Mutating a minibinder against a bacterial WD40 repeat protein

The target, a bacterial WD40 repeat domain-containing protein: MRRLLVATLTTITLSAAHLLLTPTWSLSQAGGGQVTVTPTTDKVIAWSAAGGGVEESLQPGESIVTSGSRGHTGFVQTTHRLLGFSAGLRQWREVRLGVEERVGHHQLQPFLILAHTNQQVYGFQETRGHWTSVALGPNELVSQLRGHGHVAVAVTNERALGFSTYTGGFFDIAWTPQERVLSIDGGQNAMVVRTSSRTVIFKSQSNGWTEVR

The starting binder, a helical design of 69 residues: MVTEEQLERFLEKALELGEADGYKEDFEDAYKGAKIVNETPEEIYQEAFRDVKSYFPELTDEEIEAMKR

Here is the predicted structure of the unmutated complex.
């Protein structure tokens, strides 16, 4: 979108260098809290536009399984724990995995992480800098994780678990016995789940699900 | 109360800002979602305003509000 405005350089004091540097860089200085995660053999380092690197040391025998970042949020899965980084708070936070806990999938979004294991669904709230969790029932399986920015959902064979970076953790809505999930849509601040019976919405600022129709 | 024209100018400016920092798809998804769950231009605007402030905390309210010009 930005164009070189050479035509405005009609005065003796006007120079192309002034116009090239000033107009080109002003919007990029607005920035966003983009996080980069750099793993090393003994630590992980999160970088953000708001400051220098923030380190989290690995324990002896701890190995990195995967890492990534999106927007204001950094994520590391190790053999021992899940790590979430908040750019806004400039801190790493952990949840420790149980001895037989096996990580399935995760969703990394600009302001949150969802992850599930064979035992739990974990959520990281970037804006609050902490993890929360919900235990899965003995026959409960996570089939989908979806998220957009500030809000996410984990769908299981028993319920939908809504998660927001803003509110106090997970909120669920249970399926009826014949109810099937048909689609999951949404945006930065709402997840919309359509089922064979109803449409339910979870909003990032709310403490529960709303049924539509 | 923001008009539909002001809303569209704000959203266009927000997409330009997001694109510069790699958030274009996030902001496009935001506006699609906001239009699904909100009924008025003002409601959509207030949600979009909060999203810009969340992604770009260095911007002041006045700077964000100017995007609807």
């Amino acid at each position: 979108m930005r164009r070189l405005l050479v035509a405005t350089l009609t005065t003796i004091t006007l120079s192309a260098a002034h116009l090239l540097l000033t107009p080109t860089w002003s919007l990029s200085q607005a920035g966003g809290g983009q996080v980069t995660v750099t793993p090393t053999t003994d630590k992980v380092i999160a970088w953000s536009a708001a400051g220098g690197g923030v380190e989290e040391s690995l324990q002896p025998g701890e190995s990195i399984v995967t890492s990534g970042s999106r927007g204001h949020t950094g994520f590391v899965q190790t053999t021992h724990r899940l790590l979430g980084f908040s750019a806004g708070l400039r801190q790493w936070r952990e949840v420790r995995l149980g001895v037989e806990e096996r990580v399935g999938h995760h969703q990394l979004q600009p302001f949150l992480i969802l992850a599930h294991t064979n035992q739990q669904v974990y959520g990281f709230q970037e804006t609050r800098g902490h993890w929360t969790s919900v235990a899965l029932g003995p026959n409960e399986l996570v089939s989908q994780l979806r998220g957009h920015g500030h809000v996410a959902v984990a769908v299981t064979n028993e319920r939908a678990l809504g998660f927001s970076t803003y509110t106090g953790g997970f909120f669920d809505i249970a399926w009826t016995p014949q109810e099937r999930v048909l689609s999951i849509d949404g945006g930065q601040n709402a997840m919309v789940v359509r089922t064979s019976s109803r449409t339910v919405i979870f909003k990032s600022q709310s403490n529960g699900w709303t049924e539509v129709r | 109360m923001v008009t539909e024209e002001q809303l569209e100018r704000f959203l266009e400016k927000a997409l330009e800002l997001g694109e510069a920092d790699g958030y274009k798809e996030d902001f496009e998804d935001a506006y699609k979602g906001a239009k699904i769950v909100n009924e008025t231009p003002e409601e959509i605007y207030q949600e979009a305003f909060r999203d810009v402030k969340s992604y770009f905390p260095e911007l002041t309210d006045e700077e964000i509000e100017a995007m609807k010009r």

The binder initially covers target loops around Gly31–Gln34, Arg70–His72, Pro110–Phe111, His150 and Gln188–Asn189, mostly with its second and third helices. All structures here are modeled, so read every effect on binding as a prediction. Each variant is built on, and compared with, the best binder so far, which I call the working design. Mutations are always in the binder.

1. Tyr23→Trp. Tyr23, in helix 2, rests against target Gln34 and Gly71. The mutation is predicted to make the binder far less potent than the working design. No reliable pose emerges; the larger indole may not fit beside these loops.

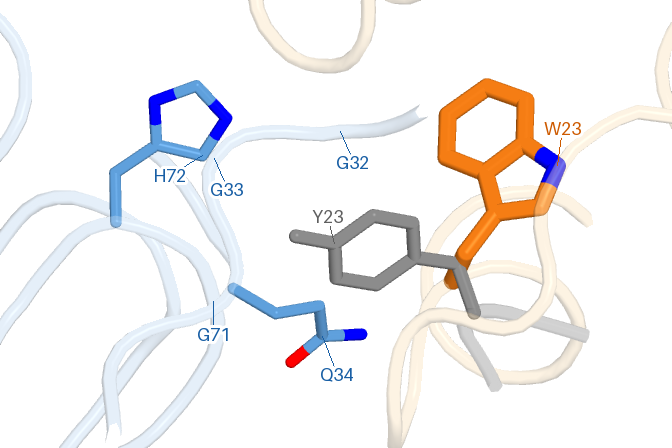
Tyr23→Trp overlaid on the earlier pose near target Gln34 and Gly71, with the old side chain gray, the new one orange and target residues blue. In every panel, a dashed line is a polar contact in that particular model; the description keeps to bonds found in a majority of the models.

2. Ala30→Ser. This helix 2 alanine touches target Gln188. The variant is predicted to bind much more weakly than the working design. Its placement is uncertain, but a hydroxyl plausibly suits this contact less than a nonpolar group does.

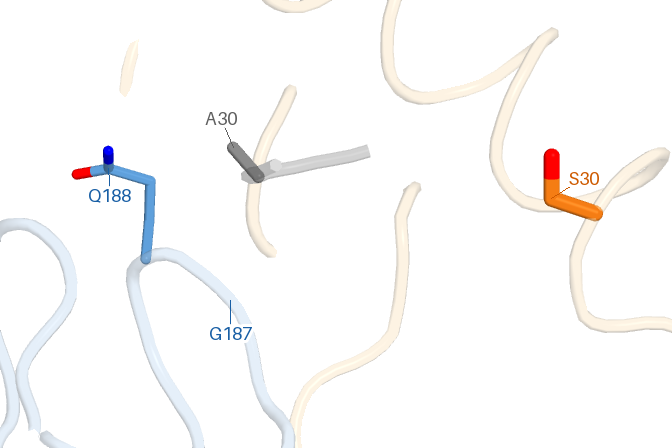
Ala30→Ser overlaid on the earlier pose, with target Gly187 and Gln188.

3. Asp21→Leu. Asp21, in helix 1, lies against target Gly31 and hydrogen-bonds through its backbone to target Gln34. The leucine version is a far weaker predicted hit. It has no dependable pose, perhaps because exposed loop backbone prefers a polar neighbor.

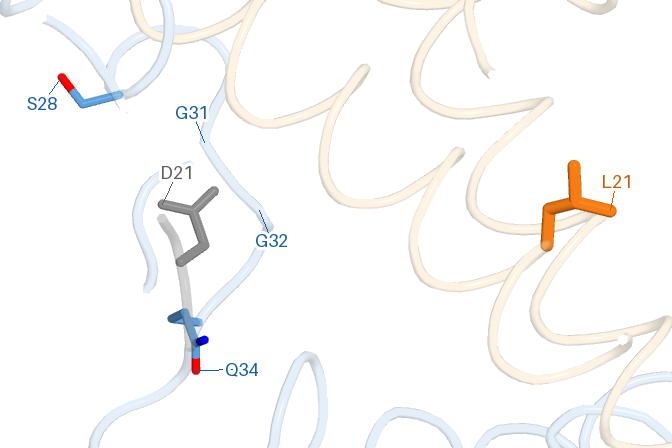
Asp21→Leu overlaid on the earlier pose, with target Gly31 and Gln34.

4. Tyr23→Asn. This replaces the ring lying on target Gln34 and Gly71. Predicted potency falls sharply. Asn23 only grazes Gln34, and the binder shifts, gaining contacts at Ser54 but losing backbone hydrogen bonds to target Gln34 and Gln188. Since tryptophan also fares badly, tyrosine's size and shape probably matter.

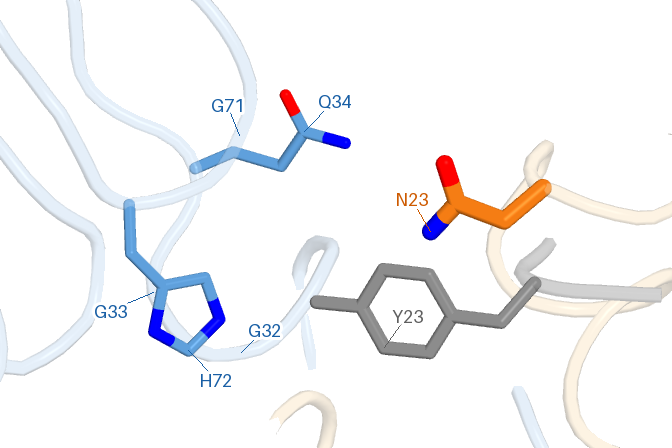
Tyr23→Asn beside target Gln34, Gly71 and His72.

5. Asp51→Gln. Asp51, in helix 3, hydrogen-bonds to target Asn189. This binder is expected to bind far more weakly. Gln51 leans on target Gln188 instead, and binder Tyr55 loses its packing there. The short carboxylate seems better placed to reach Asn189.

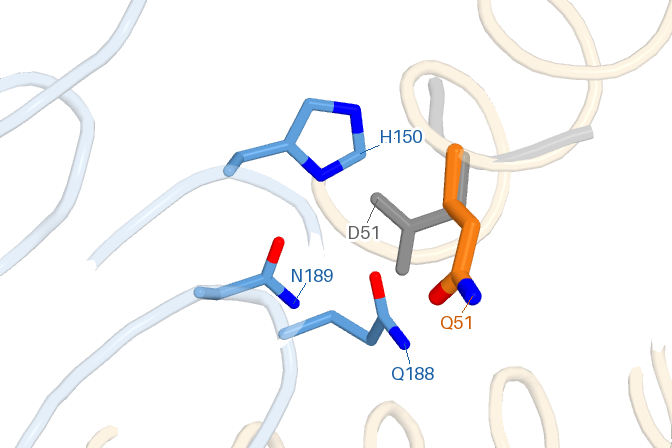
Asp51→Gln with target His150, Gln188 and Asn189.

6. Leu59→Glu. Leu59 sits in the loop after helix 3, without a steady target contact. The variant is a comparable predicted hit, so leucine stays. In a shifted pose, Glu59 touches target Arg2 and Arg3 and hydrogen-bonds to the Arg3 backbone. That chain end may be too mobile to reward the contact.

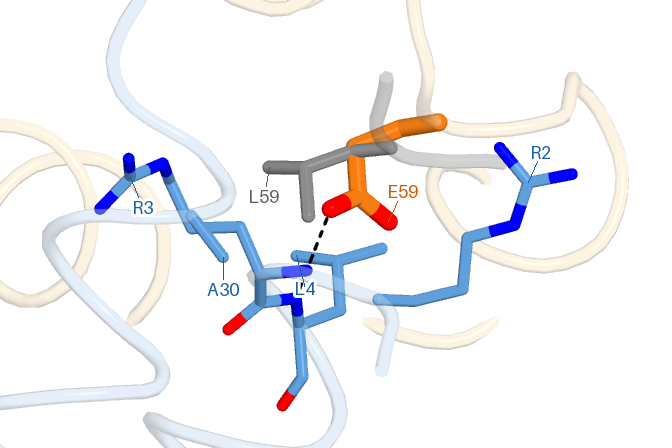
Leu59→Glu near target Arg2 and Arg3.

7. Phe56→Tyr. This loop residue sits against target Gly32. The mutation is predicted to make the binder more potent, and it enters the working design. Tyr56 touches the same glycine, so the contacts do not explain the gain.

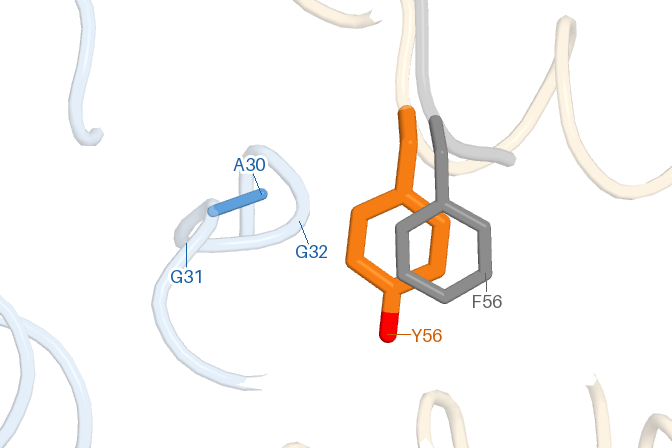
Phe56→Tyr beside target Ala30, Gly31 and Gly32.

8. Tyr23→Pro + Ala30→Ser + Glu58→Phe. Tyr23 now hydrogen-bonds to the target Gly32 backbone besides touching Gln34 and Gly71; binder Ala30 meets target Gln188, and loop residue Glu58 meets target Ala30. Predicted binding is much weaker. No reliable pose results. Serine is already unfavorable alone and proline can disrupt a helix, but the three effects cannot be separated.

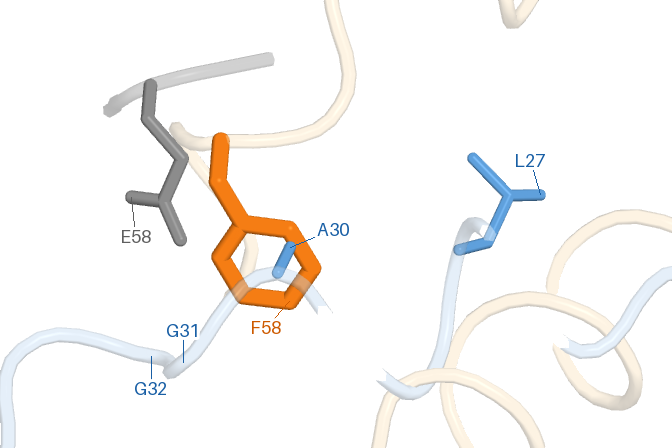
Glu58→Phe overlaid on the earlier pose, with target Ala30, Gly31 and Gly32.

9. Asp51→Phe + Glu58→Phe + Glu63→Phe. Asp51 bonds to target Asn189, Glu58 touches target Ala30, and Glu63, in helix 4, has no lasting partner. This is a far weaker predicted hit, with no trustworthy pose. Losing the Asn189 bond could contribute, as could trading three charges for greasy rings.

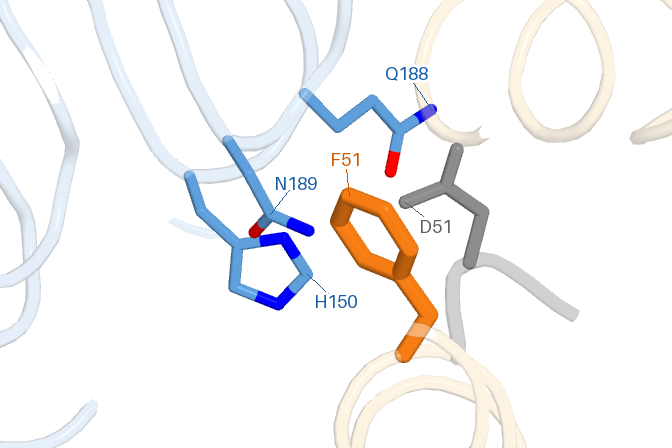
Asp51→Phe with target His150, Gln188 and Asn189.

10. Ser54→Met. Ser54, in helix 3, hydrogen-bonds to target His150. The mutation is predicted to cut potency heavily. Met54 reaches target Phe111, Thr127, His150 and Tyr166, while binder Asp51 picks up a bond to His150. Broader contact apparently cannot replace a small, well-placed hydroxyl.

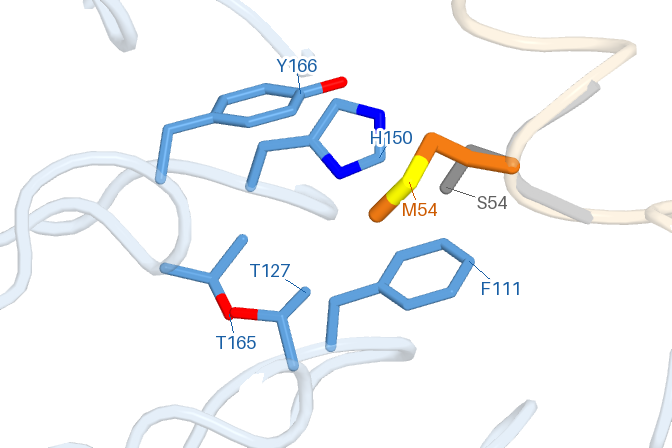
Ser54→Met among target Phe111, Thr127, His150 and Tyr166.

11. Ala30→Ile. The binder's methyl group here touches target Gln188. This variant is predicted to bind more strongly and becomes the working design. Ile30 keeps that contact as the pose shifts: binder Asp29 forms a backbone-to-backbone hydrogen bond with Gln188, and binder Ile36 settles on target Gly186 and Ala190. Added nonpolar bulk may seat helix 2 better, which fits serine's poor showing.

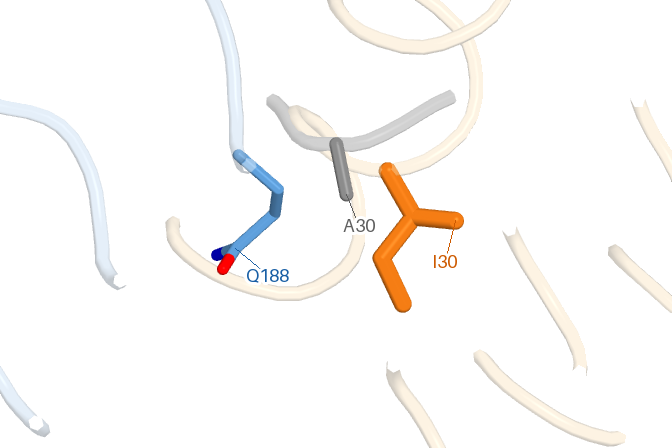
Ala30→Ile beside target Gln188.

12. Leu15→Phe. Leu15, in helix 1, makes no regular target contact. The result is a comparable predicted hit and is not kept. Phe15 also stays off the target. The pose moves, trading a salt bridge between binder Lys32 and target Asp185 for one between binder Glu39 and target Lys203, among other exchanges that may cancel out.

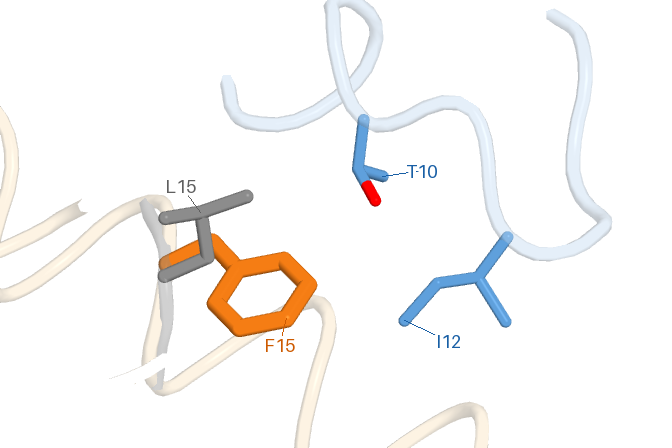
Leu15→Phe near target Thr10 and Ile12, with the old binder overlaid on the new pose.

13. Gly18→Phe + Asp21→Asn + Asn38→Gly. Only Asp21 steadily touches the target, at Gly31 and Gln34; Gly18 is in helix 1 and Asn38 in a loop. Together the mutations are predicted to raise potency, and all three carry forward. Asn21 adds hydrogen bonds to the backbone of target Ala30 and Gly31, while Phe18 and Gly38 have no steady partners. The binder shifts, bringing its Asp29 against target His148 and separating its Asp26 from target Arg70. An amide can donate hydrogen bonds where a carboxylate cannot, but no variant isolates that contribution.

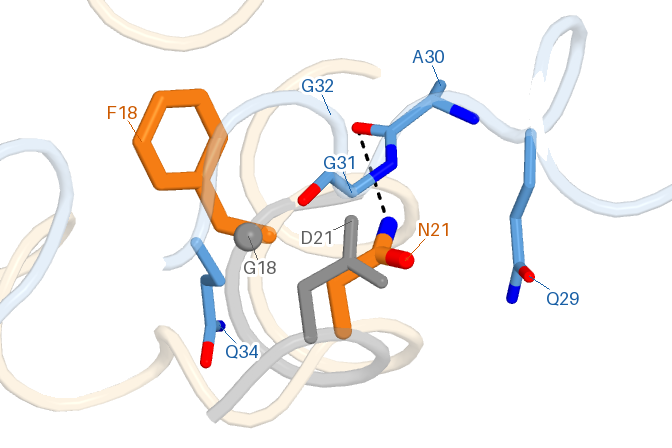
Asp21→Asn and Gly18→Phe, with target Ala30, Gly31 and Gln34.

14. Asp51→Tyr. Asp51 now touches target His150 as well as bonding to Asn189. Modeled binding is far weaker than the working design's. Tyr51 hydrogen-bonds to target Ser204 and the Gln188 backbone, but loses the bond to Asn189, and the pose shifts. As with glutamine, a longer side chain seems a poor substitute.

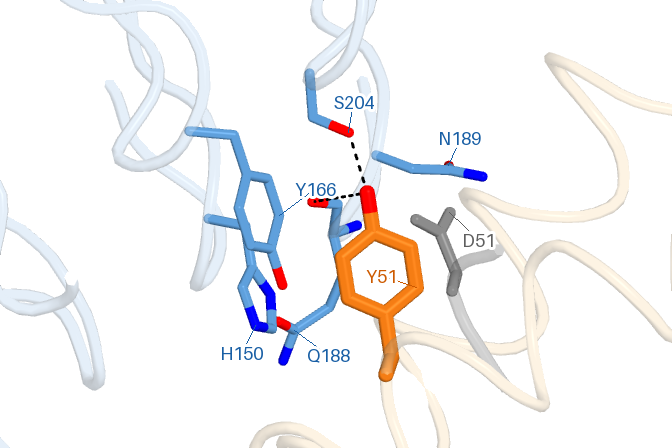
Asp51→Tyr among target His150, Gln188, Asn189 and Ser204.

15. Glu58→Asp. Glu58 currently hydrogen-bonds to the target Gly32 backbone. The variant is a similar predicted hit, so glutamate remains. The shorter Asp58 only brushes target Ala30, and binder Asn21 loses some contacts. New ones, including binder Ser54 against target Phe111, may compensate.

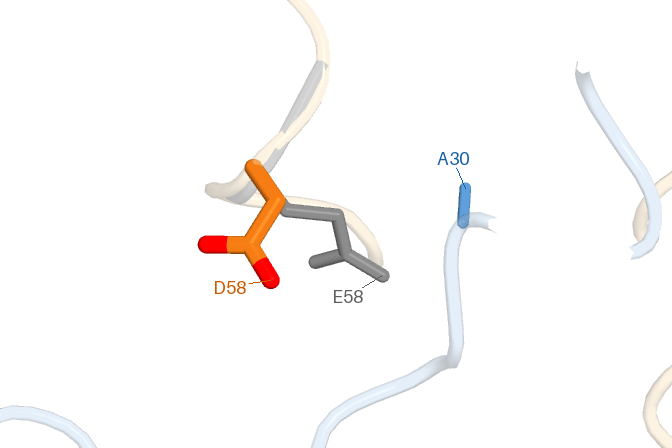
Glu58→Asp near target Ala30, with the old binder overlaid on the new pose.

16. Asn21→Asp + Ile30→Val + Glu47→Arg. Asn21 bonds to target Ala30, Gly31 and Gln34, Ile30 touches target Gln188, and Glu47, in helix 3, grazes target Asn189. The combination is predicted to be much less potent. No pose is dependable, and the cause could be the lost amide, the reduced bulk, the charge reversal or a mixture.

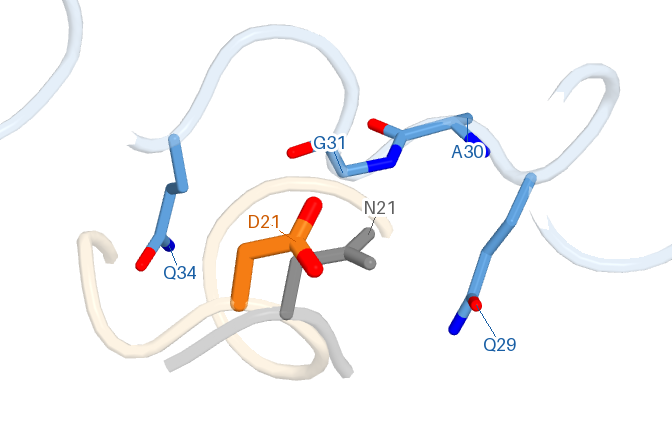
Asn21→Asp overlaid on the earlier pose, with target Ala30, Gly31 and Gln34.

17. Ile30→Phe + Asp51→Gln + Tyr56→Phe. Ile30 meets target Gln188, Asp51 target His150 and Asn189, and Tyr56 target Ala30 and Gly31. This binder is expected to bind far more weakly. In the shifted pose both phenylalanines still touch the target, but Gln51 makes only glancing contacts. Earlier single mutations favor Asp51 and Tyr56, so Phe30 cannot be judged.

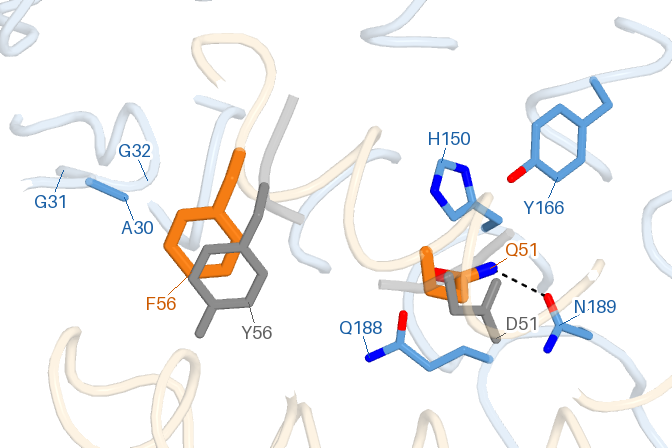
Tyr56→Phe and Asp51→Gln, with target Ala30, Gly32, His150 and Asn189.

18. Asp26→Tyr. Asp26, in helix 2, lightly touches target Pro110 and Gln188. The variant is a much weaker predicted hit. Tyr26 lies against target Arg70 and Pro110 and hydrogen-bonds to Arg70 and, through its backbone, Gln188. However, the binder shifts, and its Lys32 and Ile36 both leave target Gly186. The ring may be levering helix 2 out of place.

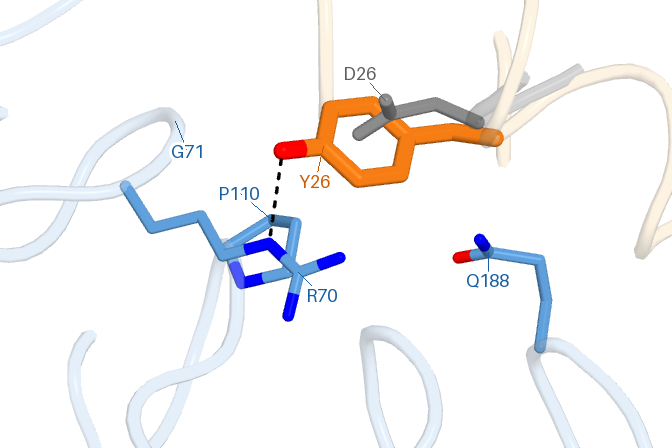
Asp26→Tyr with target Arg70, Pro110 and Gln188, the old binder overlaid on the new pose.

The best design overall is variant 13, carrying Gly18→Phe + Asp21→Asn + Ala30→Ile + Asn38→Gly + Phe56→Tyr. It is predicted to bind far better than the start, with a confidently modeled interface.

Its sequence: MVTEEQLERFLEKALELFEANGYKEDFEDIYKGAKIVGETPEEIYQEAFRDVKSYYPELTDEEIEAMKR

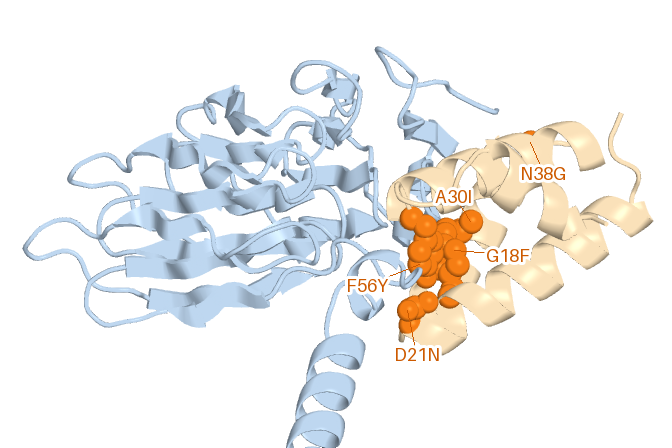
The final complex, with the target pale blue, the binder pale orange and side chains that differ from the start as orange spheres.

So what does this target want? Along its Ala30–Gln34 loop, the predictions favor binder Tyr23, Tyr56 and a small polar residue at 21, where asparagine bonds to the backbone. At target Gln188 they favor nonpolar Ile30. Beside it, binder Asp29 bonds to target His148 and Gln188, Lys32 pairs with target Asp185, and Ile36 covers target Gly186, Ala190 and Val192. Binder Tyr55 spans target His72, Pro110, Phe111 and Gln188. These last four positions are never mutated, so only their contacts support them.

At target His150 and Asn189, the predictions favor short hydrogen-bonding side chains, binder Ser54 and Asp51. They disfavor longer replacements there, tyrosine at 26, leucine at 21, serine at 30 and every tested departure from Tyr23. Binder positions 15, 58 and 59 each tolerate a change. Extra contacts from one bulky side chain repeatedly come with weaker predicted binding, so check what the rest of the interface gives up.